# Minibinder mutations against a TraR/DksA zinc finger protein

The target is the TraR/DksA C4-type zinc finger protein from an Anaerolineae bacterium.

Target sequence: MSKDAQEVLRAELLQARRQLADLDRQLQHKPDFEIGEGSPAIITWEMNLARRSVLLRRIDDFERALERDSAGAYGTCEYCGAQINPERLRILPHTRQCIKCANIPKGSRPSARTRQRTAE

Starting minibinder: SEEEARREAERVMEKLGVNPEDAQEFYENVVLREEEVPEDSPRGQLRRLIRKHLRYFRRLFARLNQ

Predicted structure:
């Protein structure tokens, strides 16, 4: 994988980590709902907890994409080995699947390549 | 109409190599977070599509969550 692709992935990871730090600051002060005014504030606080969980998963995905890049596998589908559409990668830089494999229903996905036995 | 929105969405998303789940992820993590997106990029094309047909996409995303 080129240095430019590594720089893009690292920039995305850095941005996601900055967003996490901002969320962590917002989450430091749990709203006081004992006064009866807290319903919208507590809802916002709990939504930010959920967003934090999603953001942590995104960070993990970016870190795994960098790991795949170090192994020379970035931009190739982990299921079929095809090159992932460059436009898809620009939209989803952390994706590990081409669109064809991503569209296969979970229960119908082919497993790792299987060779048919020959009758000899 | 909704049929026209669906046809355009399917055409553009096929060209960009994304499915409805990808569009939802992009919407939630890029569009809603107001991240800067170059207009002449694949991200810019997808953002314009979603904003043009927001009612259609909100229903599409709701069905994905079922």
């Amino acid at each position: 994988m080129s240095k430019d692709a590594q720089e893009v992935l690292r920039a995305e990871l850095l941005q996601a980590r900055r967003q996490l730090a901002d969320l962590d600051r917002q989450l430091q002060h749990k709203p006081d709902f004992e006064i009866g005014e807290g319903s919208p504030a507590i809802i916002t606080w709990e939504m930010n907890l959920a967003r934090r969980s999603v953001l942590l998963r995104r960070i993990d995905d970016f870190e795994r994409a960098l790991e795949r890049d170090s192994a020379g596998a970035y931009g190739t589908c982990e299921y079929c080995g095809a090159q992932i559409n460059p436009e898809r990668l620009r939209i989803l830089p952390h994706t590990r699947q081409c669109i064809k494999c991503a569209n296969i229903p979970k229960g119908s996905r082919p497993s790792a390549r299987t060779r048919q036995r020959t009758a000899e | 109409s909704e049929e026209e929105a669906r046809r355009e969405a399917e055409r553009v998303m096929e060209k960009l190599g994304v499915n409805p789940e990808d569009a939802q992820e992009f919407y939630e993590n890029v569009v809603l977070r107001e991240e800067e997106v170059p207009e002449d990029s694949p991200r810019g094309q997808l953002r314009r599509l979603i904003r043009k047909h927001l009612r259609y996409f909100r229903r599409l995303f709701a069905r994905l969550n079922q």

Nothing here is measured experimentally: all structures and binding effects are computational predictions.

## 1. D22Q+F26L

D22Q+F26L is predicted to be a far worse binder than the starting design, which remains the baseline. In binder helix 2, D22 forms a salt bridge with target R88 and rests against target L92, while F26 packs on target I91. The candidate cannot be placed reliably on the target. Removing the charge or shrinking the aromatic side chain could each be responsible.

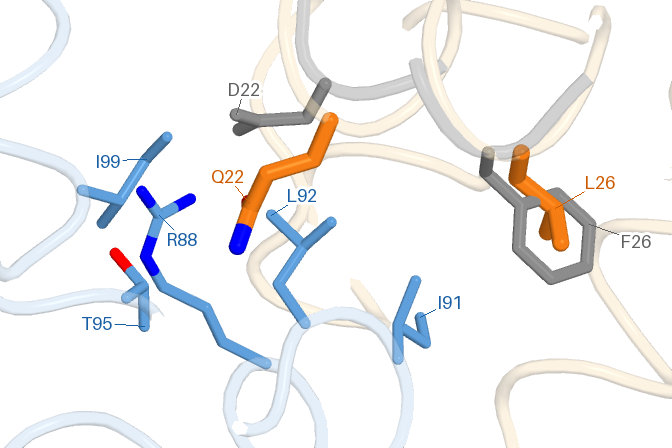
D22Q+F26L is laid onto the earlier pose near target R88, I91 and L92, with old side chains gray, new ones orange and target residues blue. Throughout, dashed lines are the polar contacts of just the one model drawn; only those that persist from model to model count as bonds in the text.

## 2. L16K+E25Y+E36P

The predicted effect of L16K+E25Y+E36P on binding is favorable, and all three mutations enter the baseline. Binder K16, in helix 1, keeps leucine's backbone hydrogen bond with target R88 and its packing on I91, and adds a salt bridge to target E87. Lysine plausibly suits this spot because it carries its charge on a long nonpolar stem. Its neighbor K15 gains a backbone hydrogen bond to target N85.

Binder Y25 trades a salt bridge to target R58 and a hydrogen bond to H94 for packing on target L92 and H94. Loop position 36 makes no lasting contact before or after. No single mutation can take the credit.

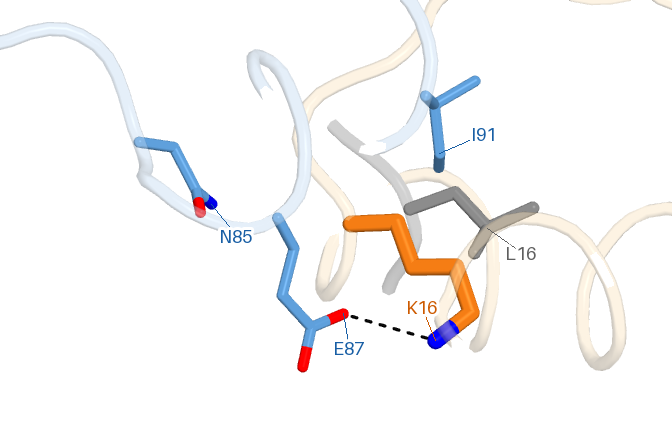
L16K is shown beside target N85, E87 and I91.

## 3. G17Q+N19T

Per the model, G17Q+N19T probably leaves affinity about the same, so the baseline stands. In the loop after binder helix 1, Q17 retains the backbone hydrogen bond to target R88 and adds packing on target N85, R88 and I99. Binder T19 touches target A102, where asparagine meets target I99 and hydrogen-bonds to N103. Binder K15 and K16 lose their backbone bonds to the target, so gains and losses may cancel.

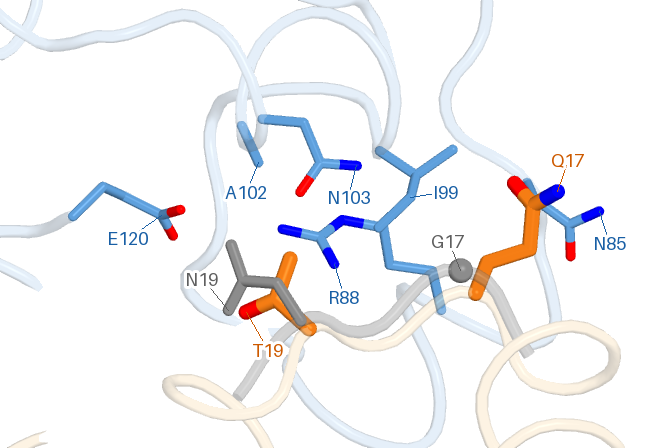
G17Q+N19T is shown with target N85, R88, I99, A102 and N103.

## 4. N29W+P42L+R43M

With N29W+P42L+R43M in place, the binder is predicted to fall far below the baseline, and the mutations are dropped. In binder helix 3, P42 sits against target E87, R90 and I91, while R43 pairs with target E12 and hydrogen-bonds to the backbone of target R90 and I91. Neither replacement holds a contact. The pose shifts, and binder position 29 moves from a hydrogen bond with target R58 to packing on I91. Binder L46 also loses its contact, suggesting that helix 3 has come unanchored.

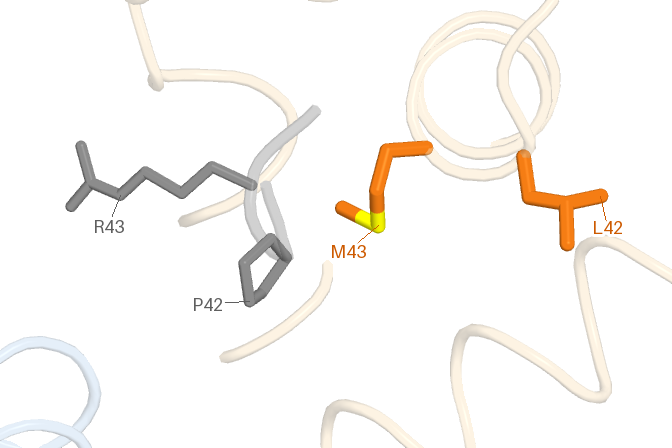
P42L+R43M is shown with the old binder laid onto the new pose and no target residue near enough to draw.

## 5. V31L+R33M+R43K

Set against the baseline, V31L+R33M+R43K shows superior predicted binding and replaces it. Binder loop residue R33 holds a positive charge near target R58. Methionine removes that likely repulsion and packs on target R51, V54 and L55, while binder L32 gains contacts with target A50 and R51.

Binder K43 preserves the salt bridge to target E12 without arginine's hydrogen bonds to the backbone, and position 31 stays off the interface. M33 is the most plausible contributor, though it is not tested alone.

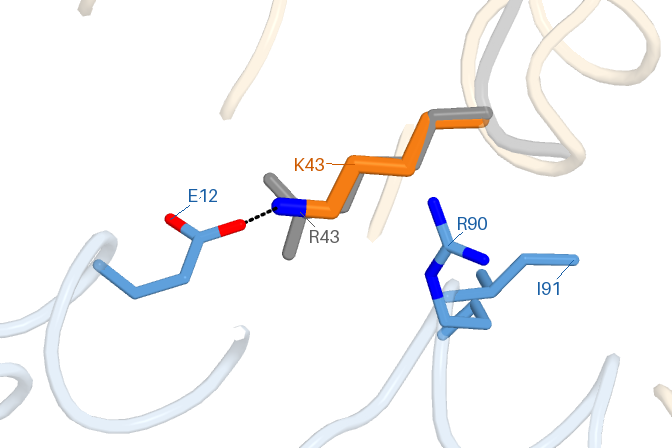
R43K is shown near target E12, R90 and I91, with the old binder laid onto the new pose.

## 6. K16L+L32E+M33R

Candidate K16L+L32E+M33R has an unfavorable predicted effect and is not kept. Binder L16 gives up the salt bridge to target E87, and binder E32 leaves target A50 and R51. Binder R33 again puts like charge near target R58 at the expense of methionine's packing. The reversions at 16 and 33 could explain the decline without any harm from L32E.

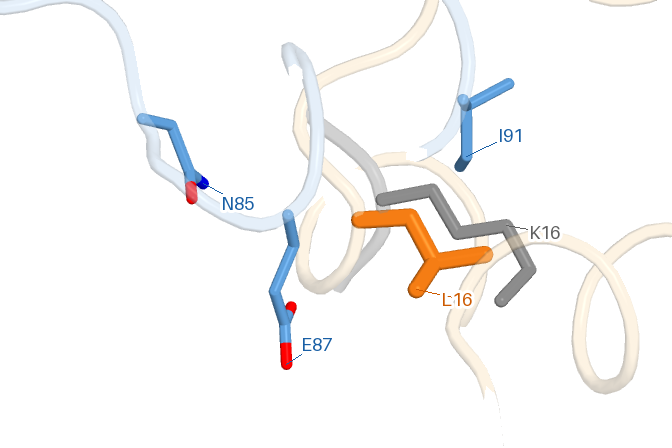
K16L is shown beside target N85, E87 and I91.

## 7. K15L+D22K

The prediction marks K15L+D22K as a much worse binder, leaving the baseline unchanged. No dependable pose emerges, so the new contacts are unknown. In the baseline, binder K15 makes a backbone hydrogen bond to target N85, and binder D22 pairs with target R88. Lysine at 22 would turn that attraction into repulsion, a likely cause of the loss.

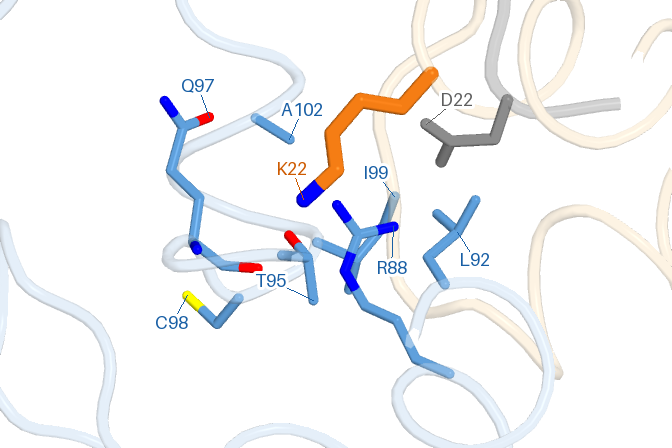
D22K is laid onto the earlier pose near target R88, L92 and I99.

## 8. N29I+E35L

The computed effect of N29I+E35L on binding is essentially null, and the baseline holds. Binder I29 replaces a hydrogen bond to target R58 with packing on the same residue. Binder L35 loses the salt bridge to R58 and only grazes it and target Q19. These polar contacts appear dispensable, or the new packing offsets their loss.

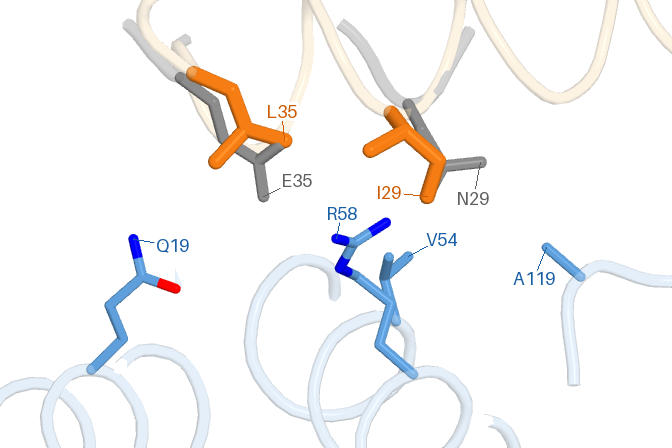
N29I+E35L is shown with target Q19, V54 and R58.

## 9. N19V+N29E+L46I

Per the model, N19V+N29E+L46I probably lowers affinity sharply, so it is discarded. Binder V19 touches target A102 and N103 but loses the hydrogen bond to N103 and the packing on I99. Binder I46, branched closer to the backbone than leucine, no longer holds against target I91. Binder K15 and K16 also lose their backbone bonds to the target. New salt bridges, from binder E29 to target R58 and binder E28 to target R57, evidently do not compensate.

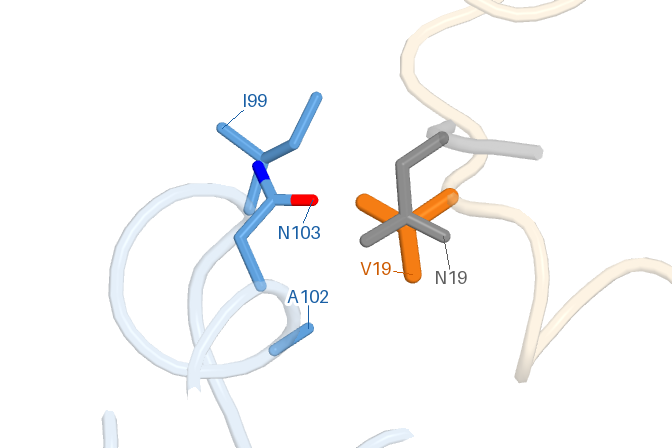
N19V is shown with target I99, A102 and N103.

## 10. K15A+F26H+E34Q

With K15A+F26H+E34Q, the modelled binder underperforms the baseline by a wide margin and is set aside. Binder A15 loses the backbone hydrogen bond to target N85, and binder H26 barely reaches target I91. Binder position 34 only brushes target R51 in either form. Putting a smaller, polar ring beside hydrophobic I91 seems the likeliest cost.

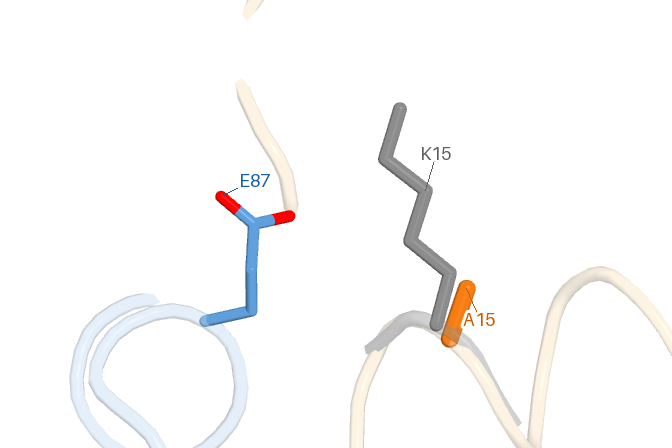
K15A is shown beside target E87.

## 11. E21Q+L32E

Compared with the baseline, E21Q+L32E has superior computed binding, and both mutations carry forward. In binder helix 2, position 21 has no stable target contact either way, while E32 gives up leucine's hold on target A50 and R51 and merely skims R51. These local changes do not explain the gain.

The effect may be indirect. Binder Y25 gains a hydrogen bond to target R58, and binder E35 gains one to target Q15, although it also approaches the like charge of target E12.

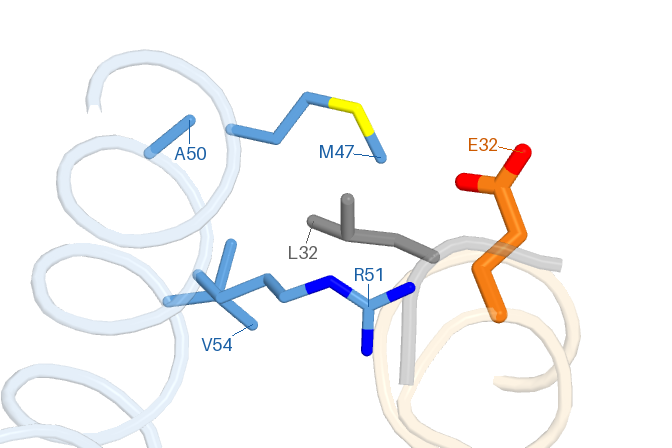
L32E is shown with target M47, A50, R51 and V54.

## 12. E14R+K15Q+L54P

Candidate E14R+K15Q+L54P is about neutral for predicted binding and is not adopted. Binder positions 14, in helix 1, and 54, in helix 4, remain off the interface. Binder Q15 loses the backbone hydrogen bond to target N85, and binder E35 loses its hydrogen bond to target Q15. Neither bond therefore seems essential, which strengthens the suspicion on F26H in candidate 10.

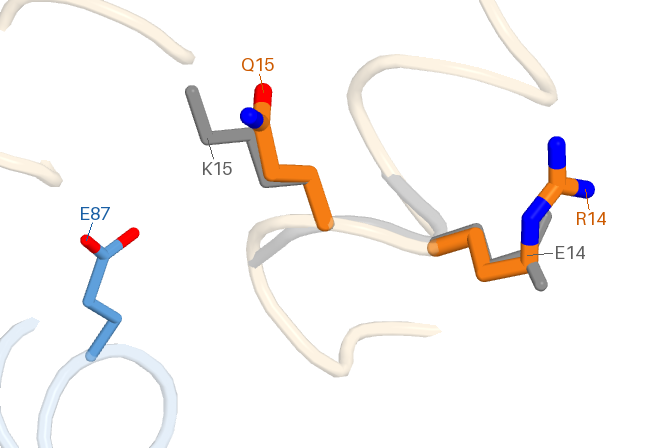
E14R+K15Q is shown near target E87.

## 13. K16Y+G17V+E35L

K16Y+G17V+E35L is expected to bind far worse, and the baseline stays. Its placement on the target is too uncertain to assign contacts. Tyrosine cannot reproduce binder K16's salt bridge to target E87, and branched valine may distort the binder loop where it hydrogen-bonds to target R88. E35L removes the charge facing target R58, but is tolerated in candidate 8, so positions 16 and 17 are the stronger suspects.

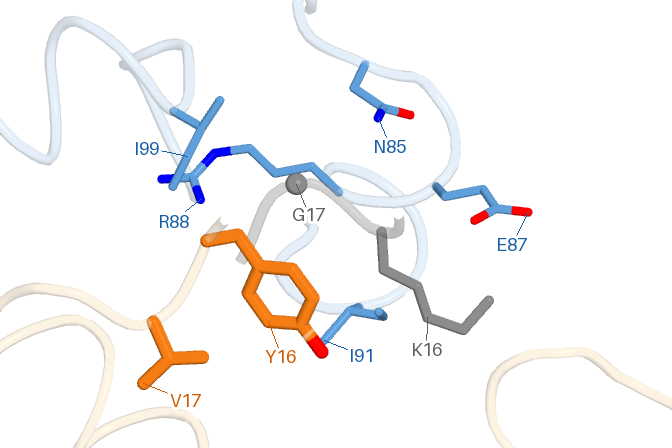
K16Y+G17V is laid onto the earlier pose near target E87, R88 and I91.

## 14. M33A+L46Y

The modelled effect of M33A+L46Y on binding is strongly unfavorable, and neither mutation is kept. Binder A33 is too short to retain methionine's packing on target R51, V54 and L55, and keeps only a faint contact with target Q19. Binder Y46 still meets target I91, though nearby binder P42 loses target E87. The vacated patch at 33 is a likely cause, and tyrosine's bulk may add to it.

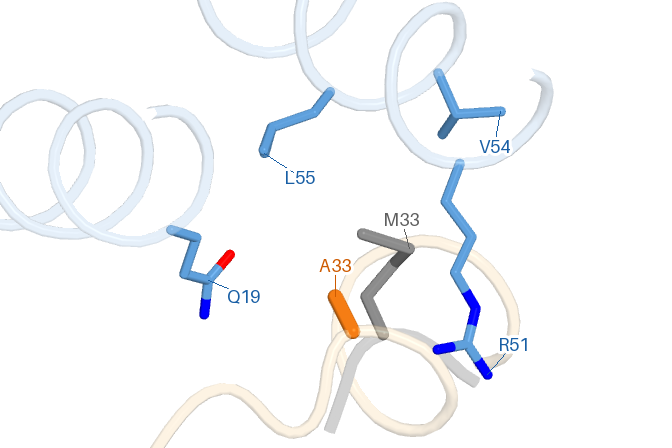
M33A is shown with target Q19, R51, V54 and L55.

## 15. D22E+E32Y+P42A

According to the model, D22E+E32Y+P42A probably lowers affinity, so the baseline is retained. Binder E22 still pairs with target R88, binder A42 keeps proline's packing partners, and binder Y32 only grazes target R51 and V54. These contacts offer little explanation. Elsewhere, binder Y25 and E35 lose hydrogen bonds to target R58 and Q15, perhaps reflecting a subtly altered fit.

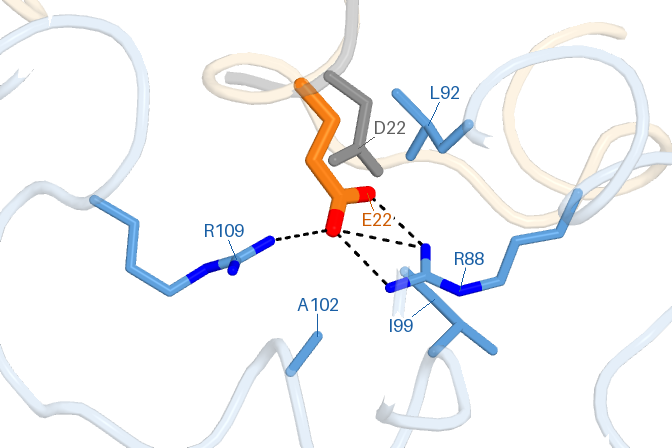
D22E is shown with target R88, L92 and I99.

## 16. G44A+L54P

With G44A+L54P in place, predicted binding roughly matches the baseline, which is kept. Neither binder position, in helices 3 and 4 respectively, engages the target before or after. Binder E35 lets go of target Q15 at no evident cost, again suggesting a minor contact.

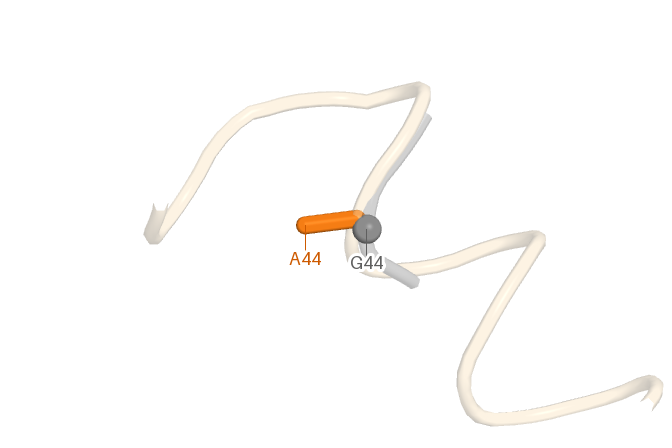
G44A is shown with no target residue close enough to draw.

## 17. K16R+M33L

Set against the baseline, K16R+M33L shows inferior predicted binding and is dropped. Binder R16 reproduces lysine's contacts with target E87, R88 and I91. Binder L33 keeps the backbone hydrogen bond to target Q19 and packing on V54, but loses target R51 and L55. Methionine's longer, unbranched chain probably spans this patch better, although a cost from arginine is not excluded.

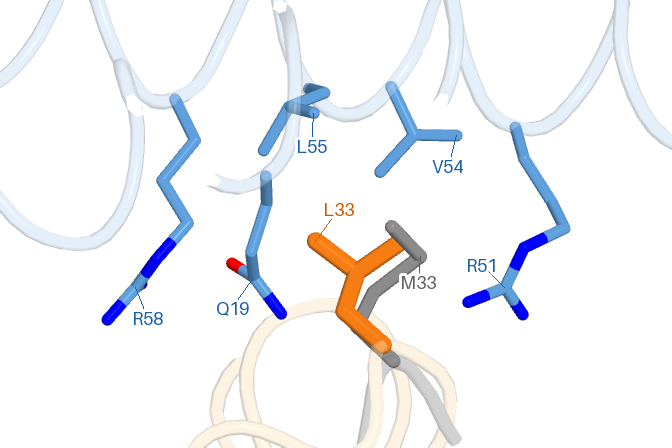
M33L is shown with target Q19, R51, V54, L55 and R58.

## 18. K15E+P36V+P42S

Candidate K15E+P36V+P42S is strongly unfavorable for predicted binding and does not carry forward. Binder E15 loses the backbone bond to target N85 and brings a negative charge near target E87. Binder V36 loses the packing that proline makes on target Q15 in this baseline. Binder S42 hydrogen-bonds to target E87 and still meets R90 and I91. Replacing both prolines may loosen the loop and the start of helix 3, but the causes cannot be separated.

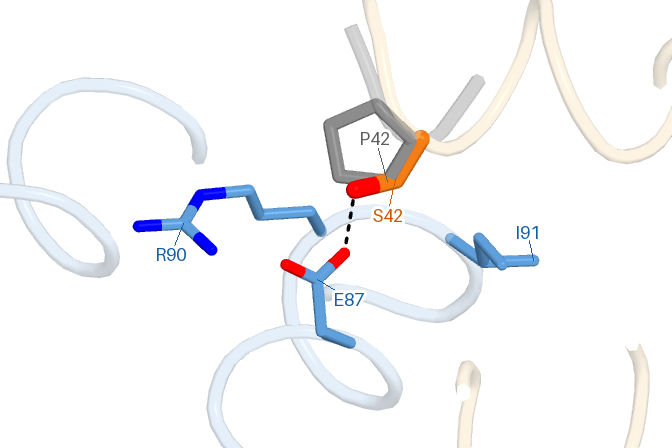
P42S is shown with target E87, R90 and I91.

## Final design

The best design is candidate 11, which carries L16K+E21Q+E25Y+V31L+L32E+R33M+E36P+R43K. It is predicted to bind far better than the start, with a confidently modelled interface.

Final sequence: SEEEARREAERVMEKKGVNPQDAQYFYENVLEMEEPVPEDSPKGQLRRLIRKHLRYFRRLFARLNQ

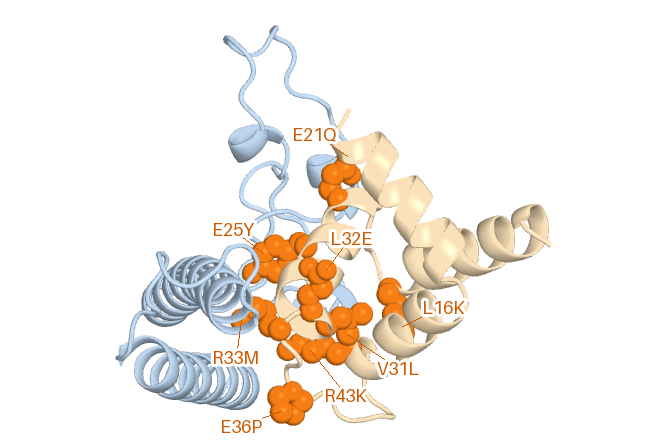
The final complex shows the target in pale blue and the binder in pale orange, with side chains that differ from the start as orange spheres.

## What this target wants from a binder

The predictions favor nonpolar packing around target I91, supplied by binder V18, F26, P42, L46 and the stem of K16. Complementary charges flank it: binder K16 faces target E87, D22 faces target R88, and K43 faces target E12. Backbone hydrogen bonds from binder positions 16 and 17 also hold target R88, and binder N19 bonds to target N103. The favored designs add tyrosine at 25, against target L92 and H94, and methionine at 33, across target R51, V54 and L55.

Because every candidate combines mutations, warnings about single positions are inferences. The predictions disfavor designs that replace binder D22, especially by removing or reversing its charge, or that put a shorter or positive side chain at 33. Every candidate altering binder F26, P42 or L46 also fares worse. Binder positions 14, 44 and 54 tolerate the changes tried, while extra salt bridges at the edge do not appear to make up for lost packing and backbone bonds around target R88 and I91.